Engineer: An arginine stands in a loop of our target, a cupin type-2 domain-containing protein, facing an antibody Fv.

The target sequence, possibly a single domain, is: MADGGMTVTKFESKSHNNPDEVRSPDKTRVEVVRLPGFTLGRLNMEPGWKWSECVKPVVKTDSCQVSHVGYVVSGTLTVKMNDGTQKTFEPGTSYTIPPGHDAWVEGNERFVCIEVMSAEQFAKPA

The starting design is: VH: QVQLQQSDAELVKPGASVKISCKASGYTLSSLFIHWAKQKPEQGLEWIGYIDSREGIAKYNEKFKGKATLTADKSSSTAYMQLNSLTSEDSAVYFCKRESGRHWGQGTTLTVSS VL: DIQMTQSPASLSVSVGETVTITCRASENVFGYLAWYQQKQGKSPQLLVYAADNLADGVPSRFSGSGSGTQYSLKINSLQSEDFGSYYCQHTFTETDTFGGGTRLEIK

The two are predicted to dock like this:
């Protein structure tokens, strides 16, 4: 028996191409899918995306305060924590990002990721 | 810098089909969501739909389902809108644009006349 | 779909005056609202995004405001190059909707 295991009781699916909710701040598209007991987001950020330019105007905080757990499907994202620590995520990377950061897309490829639970809060208007 | 270059004006007969192109430069087409809008002379803008150029998945305003078909060709970096069964009501300027709204194509004038 | 009602439909004003254009959404769009300017025979150009943020290169005489279902574009001290049409658009859902437009004519 595995610690932290999740029990699901319903056999359901829903495509992120047909999401329950969409949030589209500048250069951003968040496709939210709600399944029994948890929420997934497919996040899309265009080239030139930066949280402080594209999302901050909607959420109106000094830095992103969302906790992220995710997986990079494509593209490249650099995350800078408020303390100056910086990491760059490439496709195939699983990540956690605590509150207090900025981020930007590198290069000319769309950044695409799947995030768990954080999608309820990301780009939510103040 | 992103630029969207649309195909030239078209004059076509009722009942025909037309395919309008929107070529992206500056970024790869698959990095973009491309939207299309219609504007009849001296009228407002009407949203047609978009294509997620990475996934090849299109979504449409219900009014344009069956009228418009959106596709993307990554190898030529070009998005397309095909309009079918043309009538005079389809005469308009058609625009492509990025989802962010920062870049629009120059517009393609379609005239449907017998 | 969320409907956008824009007013007035047209307006005739003098250079130096202040203009306010309004946009009402049928449902809350949570500040996901853009304003565009369109000159005769040209493509629309982005003025304001996220309700109150000016796009790069847009003069400071333009400002956006609003929340919920009510949004406004204000142009202080109108200049001759400001004539044209103005459109709002919500960007809250996957189906974008434009307002009906406002034609701004300079006396």
């Amino acid at each position: 028996m595995a610690d932290g295991g999740m029990t699901v009781t319903k056999f359901e699916s829903k495509s992120h191409n047909n999401p329950d909710e969409v949030r589209s701040p500048d250069k951003t598209r968040v496709e939210v899918v709600r399944l029994p007991g948890f929420t997934l987001g497919r996040l899309n950020m265009e080239p030139g995306w930066k949280w402080s330019e594209c999302v901050k105007p909607v959420v109106k905080t000094d830095s992103c305060q969302v906790s992220h757990v995710g997986y990079v499907v494509s593209g490249t994202l650099t995350v800078k924590m408020n303390d100056g620590t910086q990491k760059t995520f490439e496709p195939g990377t699983s990540y956690t990002i605590p509150p207090g950061h900025d981020a930007w897309v590198e290069g000319n490829e769309r950044f695409v990721c799947i995030e768990v639970m954080s999608a309820e809060q990301f780009a939510k208007p103040a | 810098q992103v630029q969207l270059q649309q195909s030239d004006a078209e004059l076509v007969k009722p009942g025909a089909s037309v395919k309008i192109s929107c070529k992206a430069s500056g970024y790869t087409l698959s990095s973009l969501f491309i939207h299309w809008a219609k504007q009849k002379p001296e009228q407002g803008l009407e949203w047609i739909g978009y294509i997620d150029s990475r996934e090849g998945i299109a979504k449409y305003n219900e009014k344009f389902k069956g009228k418009a078909t959106l596709t993307a060709d990554k190898s030529s970096s070009t998005a397309y809108m095909q309009l079918n069964s043309l009538t005079s009501e389809d005469s308009a300027v058609y625009f492509c644009k990025r989802e962010s709204g920062r870049h629009w194509g120059q517009g393609t004038t379609l005239t449907v006349s017998s | 779909d969320i409907q956008m009602t824009q007013s007035p439909a047209s307006l005739s004003v003098s250079v130096g005056e202040t203009v306010t254009i309004t946009c009402r959404a049928s449902e809350n769009v949570f500040g996901y609202l853009a304003w565009y300017q369109q000159k005769q025979g040209k493509s629309p150009q982005l003025l304001v995004y996220a309700a109150d943020n000016l796009a790069d290169g847009v003069p400071s005489r333009f400002s956006g405001s609003g929340s919920g279902t009510q949004y406004s574009l204000k142009i202080n001290s109108l200049q001759s190059e400001d004539f044209g049409s103005y459109y709002c658009q919500h960007t809250f859902t996957e189906t974008d909707t434009f307002g009906g437009g406002t034609r701004l004519e300079i006396k």

Analyst: That is Arg110. Antibody residues are marked HC or LC, for heavy or light chain, and numbered sequentially along each; unmarked residues are the target's. Every structure and outcome here is predicted, and none is measured.

Engineer: The first step takes HC aspartate 52 and HC arginine 54 to tyrosine. HC Asp52 forms a salt bridge with Arg110, near Glu31; HC Arg54 lies against Arg110 and Val112. Is predicted binding diminished?

Analyst: Yes, greatly, and no reliable pose emerges. Losing the salt bridge while adding bulky rings may be responsible, but the substitutions cannot be separated. The start remains the incumbent, our best so far.

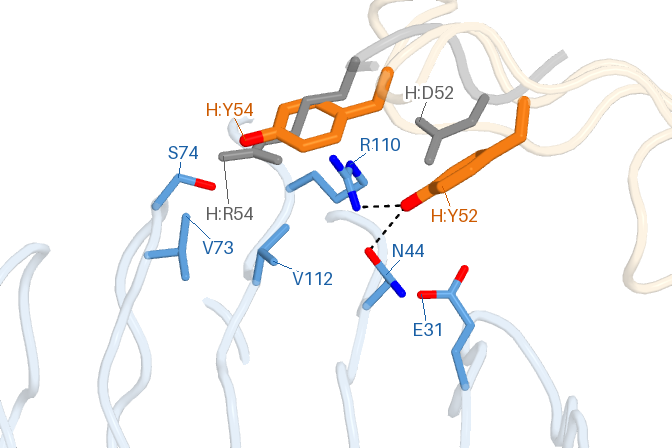
HC aspartate 52 and arginine 54 to tyrosine near Glu31, Arg110 and Val112, with old side chains gray, new ones orange and target residues blue. Each close-up shows one of several predicted models, with close polar atoms joined by dashes; a bond that most other predictions lack is treated as absent in the text.

Engineer: Does HC arginine 54 to leucine, with HC glutamate 55 to tyrosine, weaken predicted binding? The arginine contacts Arg110 and Val112; the glutamate grazes Arg42.

Analyst: No, it strengthens it, and both are kept. HC Leu54 rests on Arg110 and HC Tyr55 on Arg42. Removing a positive charge beside one arginine and laying a ring against another could each help.

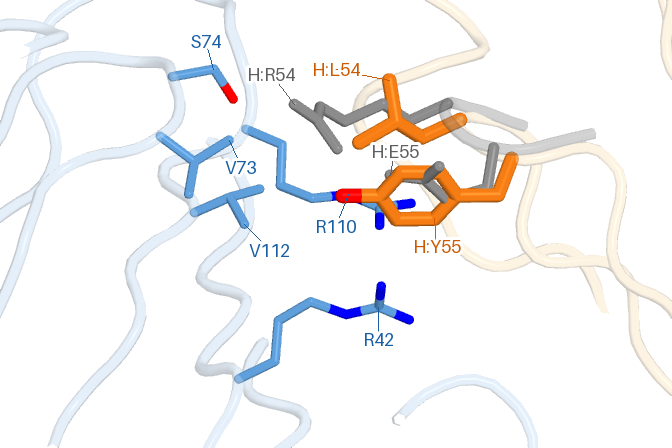
HC arginine 54 to leucine and glutamate 55 to tyrosine, with Arg42, Arg110 and Val112.

Engineer: HC Tyr50 packs against Arg29 and hydrogen-bonds to it. With HC tyrosine 50 to phenylalanine, is the modelled binder less sticky?

Analyst: No, stickier, so this becomes the incumbent. The ring still meets Arg29, and HC Ser31 and HC Phe33 gain hydrogen bonds involving backbone atoms. The hydroxyl seems dispensable, and removing it may let neighbouring residues settle.

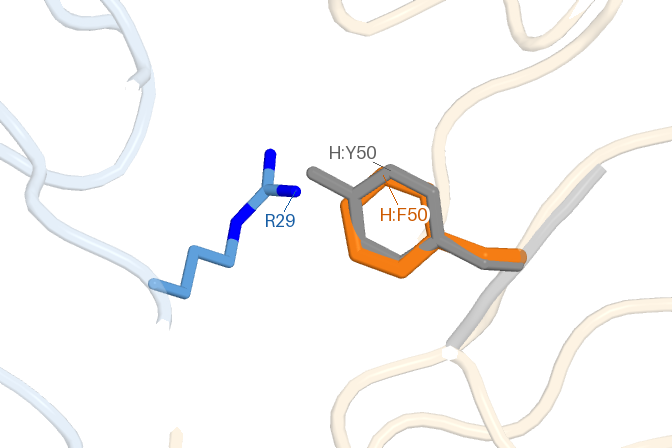
HC tyrosine 50 to phenylalanine, beside Arg29.

Engineer: HC Tyr55 now packs and hydrogen-bonds with Arg42 and Asn44. Is predicted binding diminished by HC tyrosine 55 to asparagine?

Analyst: Yes, diminished. Asparagine only brushes Asn17 and Arg42, probably lacking the reach and flat surface to cover this stretch of strand.

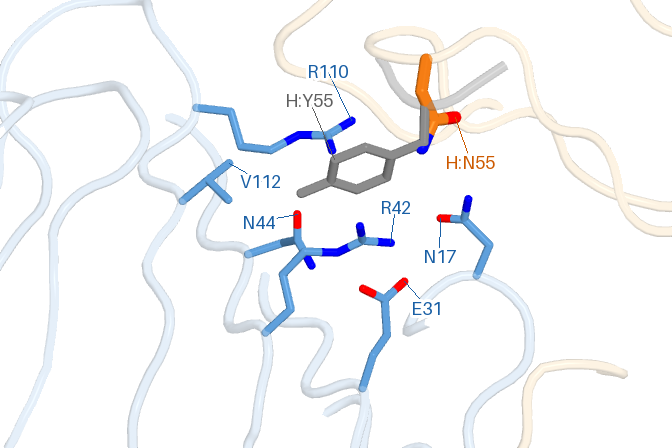
HC tyrosine 55 to asparagine, with Asn17, Arg42 and Asn44.

Engineer: Next come HC serine 100 to arginine and LC tyrosine 49 to phenylalanine. The serine skims Asp26 and Lys27; the tyrosine contacts Asp26 and Pro57 and hydrogen-bonds to Glu53's backbone. Do they weaken computed binding?

Analyst: They do. HC Arg100 reaches Asp26 without a salt bridge, while LC Phe49 retains only Pro57. This hydroxyl may matter, or the added charge may sit badly near Lys27.

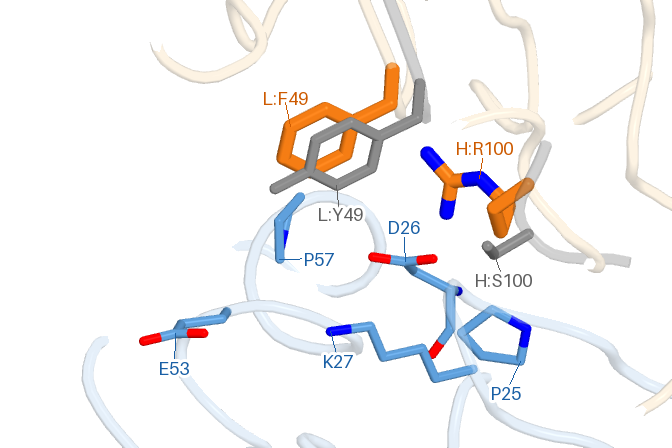
HC serine 100 to arginine and LC tyrosine 49 to phenylalanine, with Asp26, Lys27, Glu53 and Pro57.

Engineer: HC Ser30 bonds to Arg110 through its backbone. HC Phe33 contacts Arg29, Asn44 and Arg110, and its backbone bonds to Glu46. With HC serine 30 to glutamate and HC phenylalanine 33 to methionine, does predicted stickiness fall?

Analyst: No, it is about equal, and the incumbent stays. The backbone bond to Arg110 survives, and methionine lies against Arg29, Glu46 and Arg110, apparently standing in for the ring.

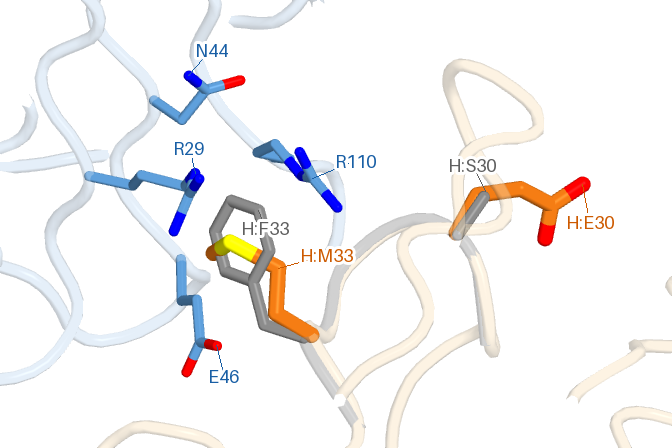
HC serine 30 to glutamate and phenylalanine 33 to methionine, with Arg29, Asn44, Glu46 and Arg110.

Engineer: HC Ser31 touches Pro47 and hydrogen-bonds to the backbones of Asn108 and Arg110. Is expected binding diminished by HC serine 31 to asparagine?

Analyst: No, it is essentially unchanged, so serine stays. Asparagine keeps those contacts and adds packing against Glu109 and Arg110; either small polar residue seems to serve.

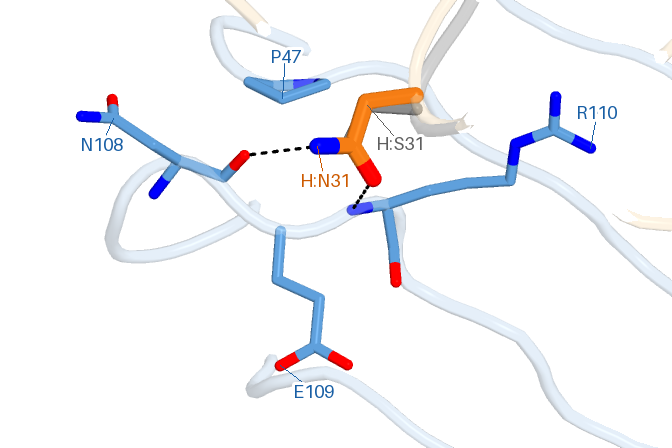
HC serine 31 to asparagine, with Pro47, Asn108, Glu109 and Arg110.

Engineer: Does HC phenylalanine 33 to tyrosine, with HC serine 100 to aspartate, weaken predicted binding? The ring sits against Arg29, Asn44 and Arg110, the serine at the fringe of Asp26 and Lys27.

Analyst: Yes, it does. HC Tyr33 hydrogen-bonds to Arg110 but leaves Asn44 and Glu46, and HC Asp100 lands near Asp26. Repulsion is plausible, though either substitution could be responsible.

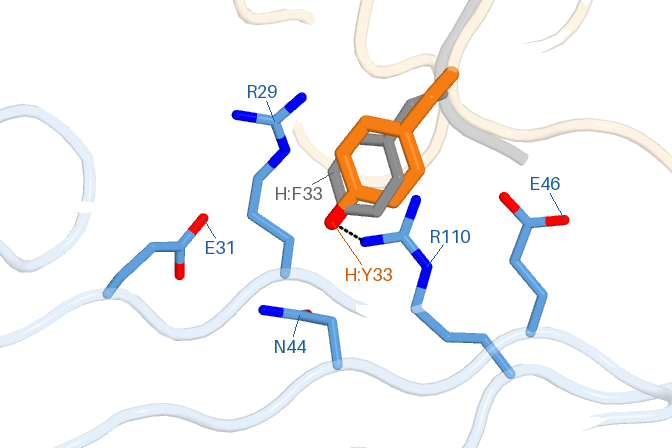
HC phenylalanine 33 to tyrosine, with Arg29, Asn44, Glu46 and Arg110.

Engineer: Now take HC phenylalanine 50 to glutamine, HC serine 100 to tyrosine and LC alanine 50 to methionine. The originals, respectively, rest on Arg29, graze Asp26 and Lys27, and touch Pro57. Is the modelled binder less sticky?

Analyst: Yes, less sticky. HC Gln50 hydrogen-bonds to Arg29, HC Tyr100 reaches Ser24 and Pro25, and LC Met50 meets Val58 and Pro125. These gains may not repay the lost ring and a looser hold by HC Tyr55.

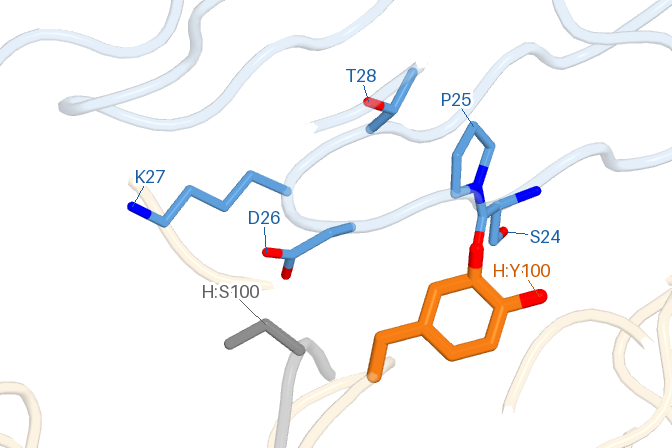
HC serine 100 to tyrosine, with Ser24, Pro25, Asp26 and Lys27.

Engineer: Is predicted binding diminished by HC tyrosine 55 to aspartate, replacing the ring on Arg42 and Asn44?

Analyst: Yes. Aspartate forms no salt bridge with Arg42 and merely grazes Asn17. Opposite charge seems of little use without reach.

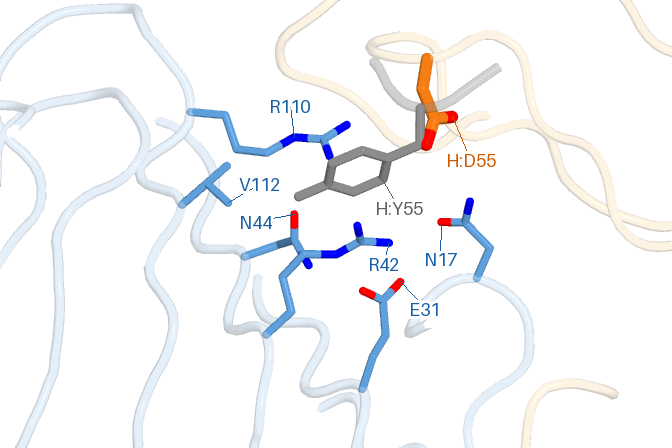
HC tyrosine 55 to aspartate, with Asn17, Arg42 and Asn44.

Engineer: LC Tyr32 contacts Ser24, Pro25, Val58 and Pro125 and hydrogen-bonds to Ala123's backbone. Does LC tyrosine 32 to asparagine weaken computed binding?

Analyst: It does. Asparagine makes only glancing contact with Val22, Arg23 and Pro125. The large ring probably bridges separate target segments as a short amide cannot.

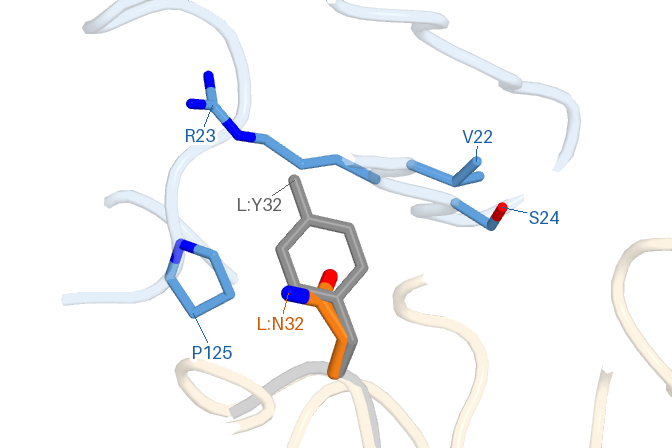
LC tyrosine 32 to asparagine, the old binder overlaid on the new pose, with Val22, Arg23, Ser24 and Pro125.

Engineer: With HC phenylalanine 50 to leucine, replacing the ring against Arg29, does predicted stickiness drop?

Analyst: Yes, it drops. Leucine scarcely reaches Arg29. Hydrophobicity alone seems insufficient; an aromatic face probably suits arginine's flat, charged end.

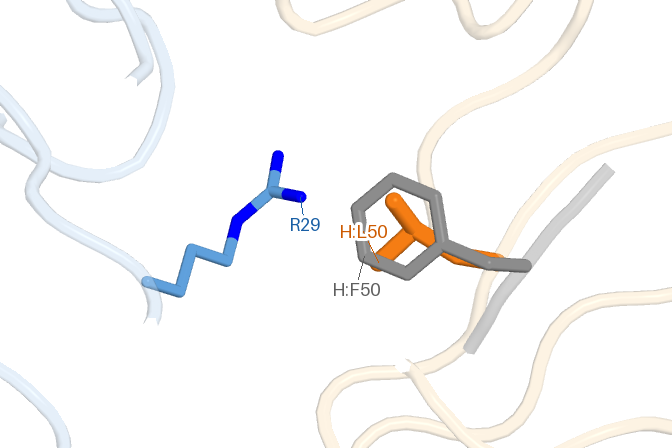
HC phenylalanine 50 to leucine, beside Arg29.

Engineer: Consider HC tyrosine 27 to glutamine, HC tyrosine 55 to serine and HC lysine 59 to leucine. The first lies on Pro47 and Asn108, the second holds Arg42 and Asn44, and the third brushes Asn17 and Asn18. Is expected binding diminished?

Analyst: Yes, diminished. HC Gln27 bonds to Pro47's backbone, HC Leu59 skims Asn17, and HC Ser55 has no lasting contact. Losing HC Tyr55 could suffice, since that hurts on its own.

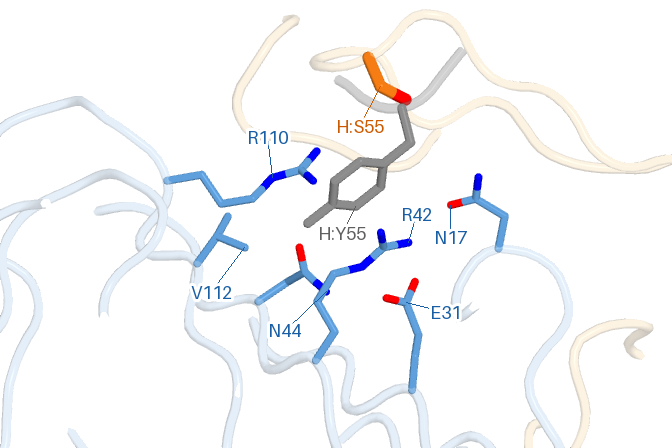
HC tyrosine 55 to serine, with Arg42 and Asn44.

Engineer: Does HC tyrosine 55 to asparagine weaken predicted binding when paired with HC lysine 59 to tyrosine? Again the ring engages Arg42 and Asn44, and the lysine grazes Asn17 and Asn18.

Analyst: Yes. HC Tyr59 packs and hydrogen-bonds with Asn17, but HC Asn55 holds nothing steadily. The new ring apparently cannot compensate for the old.

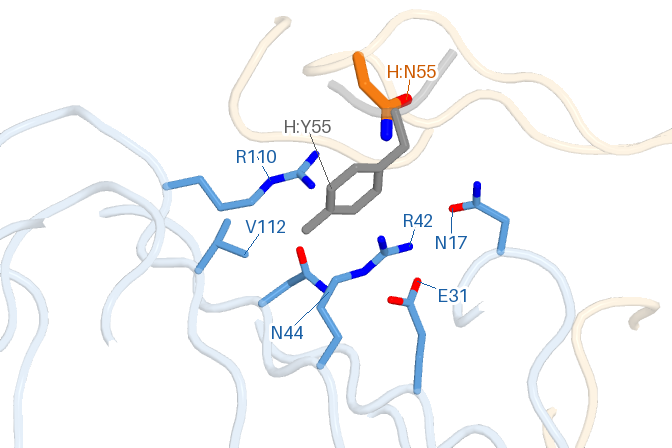
HC tyrosine 55 to asparagine, with Asn17, Arg42 and Asn44.

Engineer: Next are HC tyrosine 27 to leucine, HC glutamate 99 to glutamine and LC aspartate 52 to glutamate. The tyrosine contacts Pro47 and Asn108, the glutamate bonds to Ser24 and pairs with Arg29, and the aspartate pairs with Lys60. Is the modelled binder less sticky?

Analyst: No, stickier, and all three join the incumbent. HC Leu27 and LC Glu52 preserve their predecessors' contacts, while HC Gln99 trades both interactions for a hydrogen bond to Thr28's backbone. Some hydrogen bonds elsewhere disappear, so the contacts do not explain the gain.

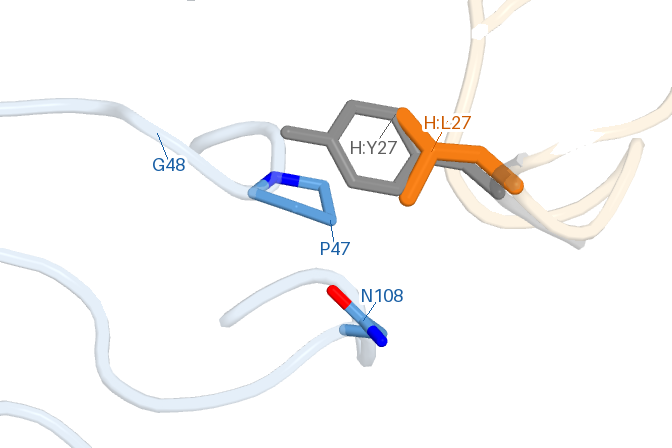
HC tyrosine 27 to leucine, with Pro47, Gly48 and Asn108.

Engineer: Take HC serine 31 to asparagine, HC tyrosine 55 to aspartate and HC arginine 102 to lysine. The serine touches Pro47 and Arg110, the tyrosine Arg42 and Asn44; the arginine pairs with Asp26 and lies against Lys27. Is predicted binding diminished?

Analyst: Yes, sharply. HC Asn31 adds bonds to the backbones of Asn108 and Arg110, but HC Asp55 hardly makes contact, and HC Lys102 keeps the salt bridge without packing against Lys27. Losing the tyrosine probably contributes, and the lysine may compound it.

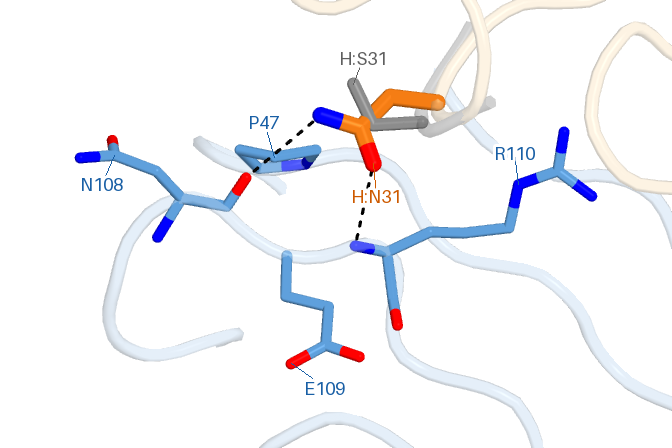
HC serine 31 to asparagine, with Pro47, Asn108 and Arg110.

Engineer: Which design comes out best overall?

Analyst: The one carrying HC Leu27, Phe50, Leu54, Tyr55 and Gln99 with LC Glu52. Its interface is confidently modelled, and its predicted binding is far better than the start's.

Its sequence is: VH: QVQLQQSDAELVKPGASVKISCKASGLTLSSLFIHWAKQKPEQGLEWIGFIDSLYGIAKYNEKFKGKATLTADKSSSTAYMQLNSLTSEDSAVYFCKRQSGRHWGQGTTLTVSS VL: DIQMTQSPASLSVSVGETVTITCRASENVFGYLAWYQQKQGKSPQLLVYAAENLADGVPSRFSGSGSGTQYSLKINSLQSEDFGSYYCQHTFTETDTFGGGTRLEIK

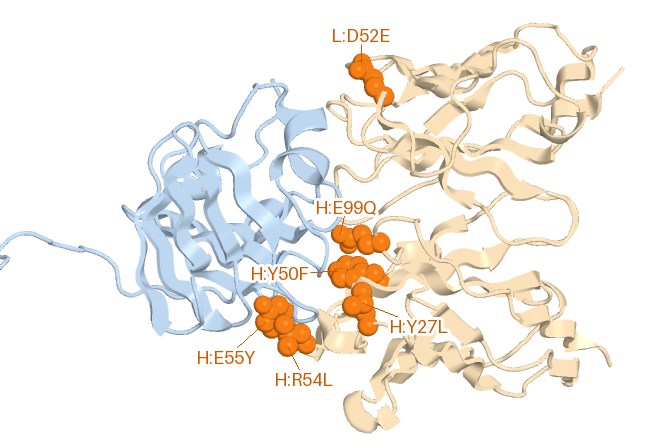
The final complex, target pale blue and binder pale orange, with side chains that differ from the start as orange spheres.

Engineer: What does this target want from a binder?

Analyst: The predictions favor aromatic rings at three positions: HC Phe50 against Arg29, HC Tyr55 across Arg42 and Asn44, and LC Tyr32 spanning Ser24, Pro25 and Val58. Around Arg110 they favor HC Asp52 and HC Leu54, though neither is tested alone. The best design also keeps salt bridges from HC Arg98 to Glu46, HC Arg102 to Asp26, LC Glu52 to Lys60 and LC Glu94 to Arg29. HC 31 accepts serine or asparagine.

They disfavor short polar residues at HC 55 and LC 32, leucine at HC 50, and paired tyrosines at HC 52 and 54. Charged or bulky residues at HC 100 also fare poorly, though always alongside other substitutions.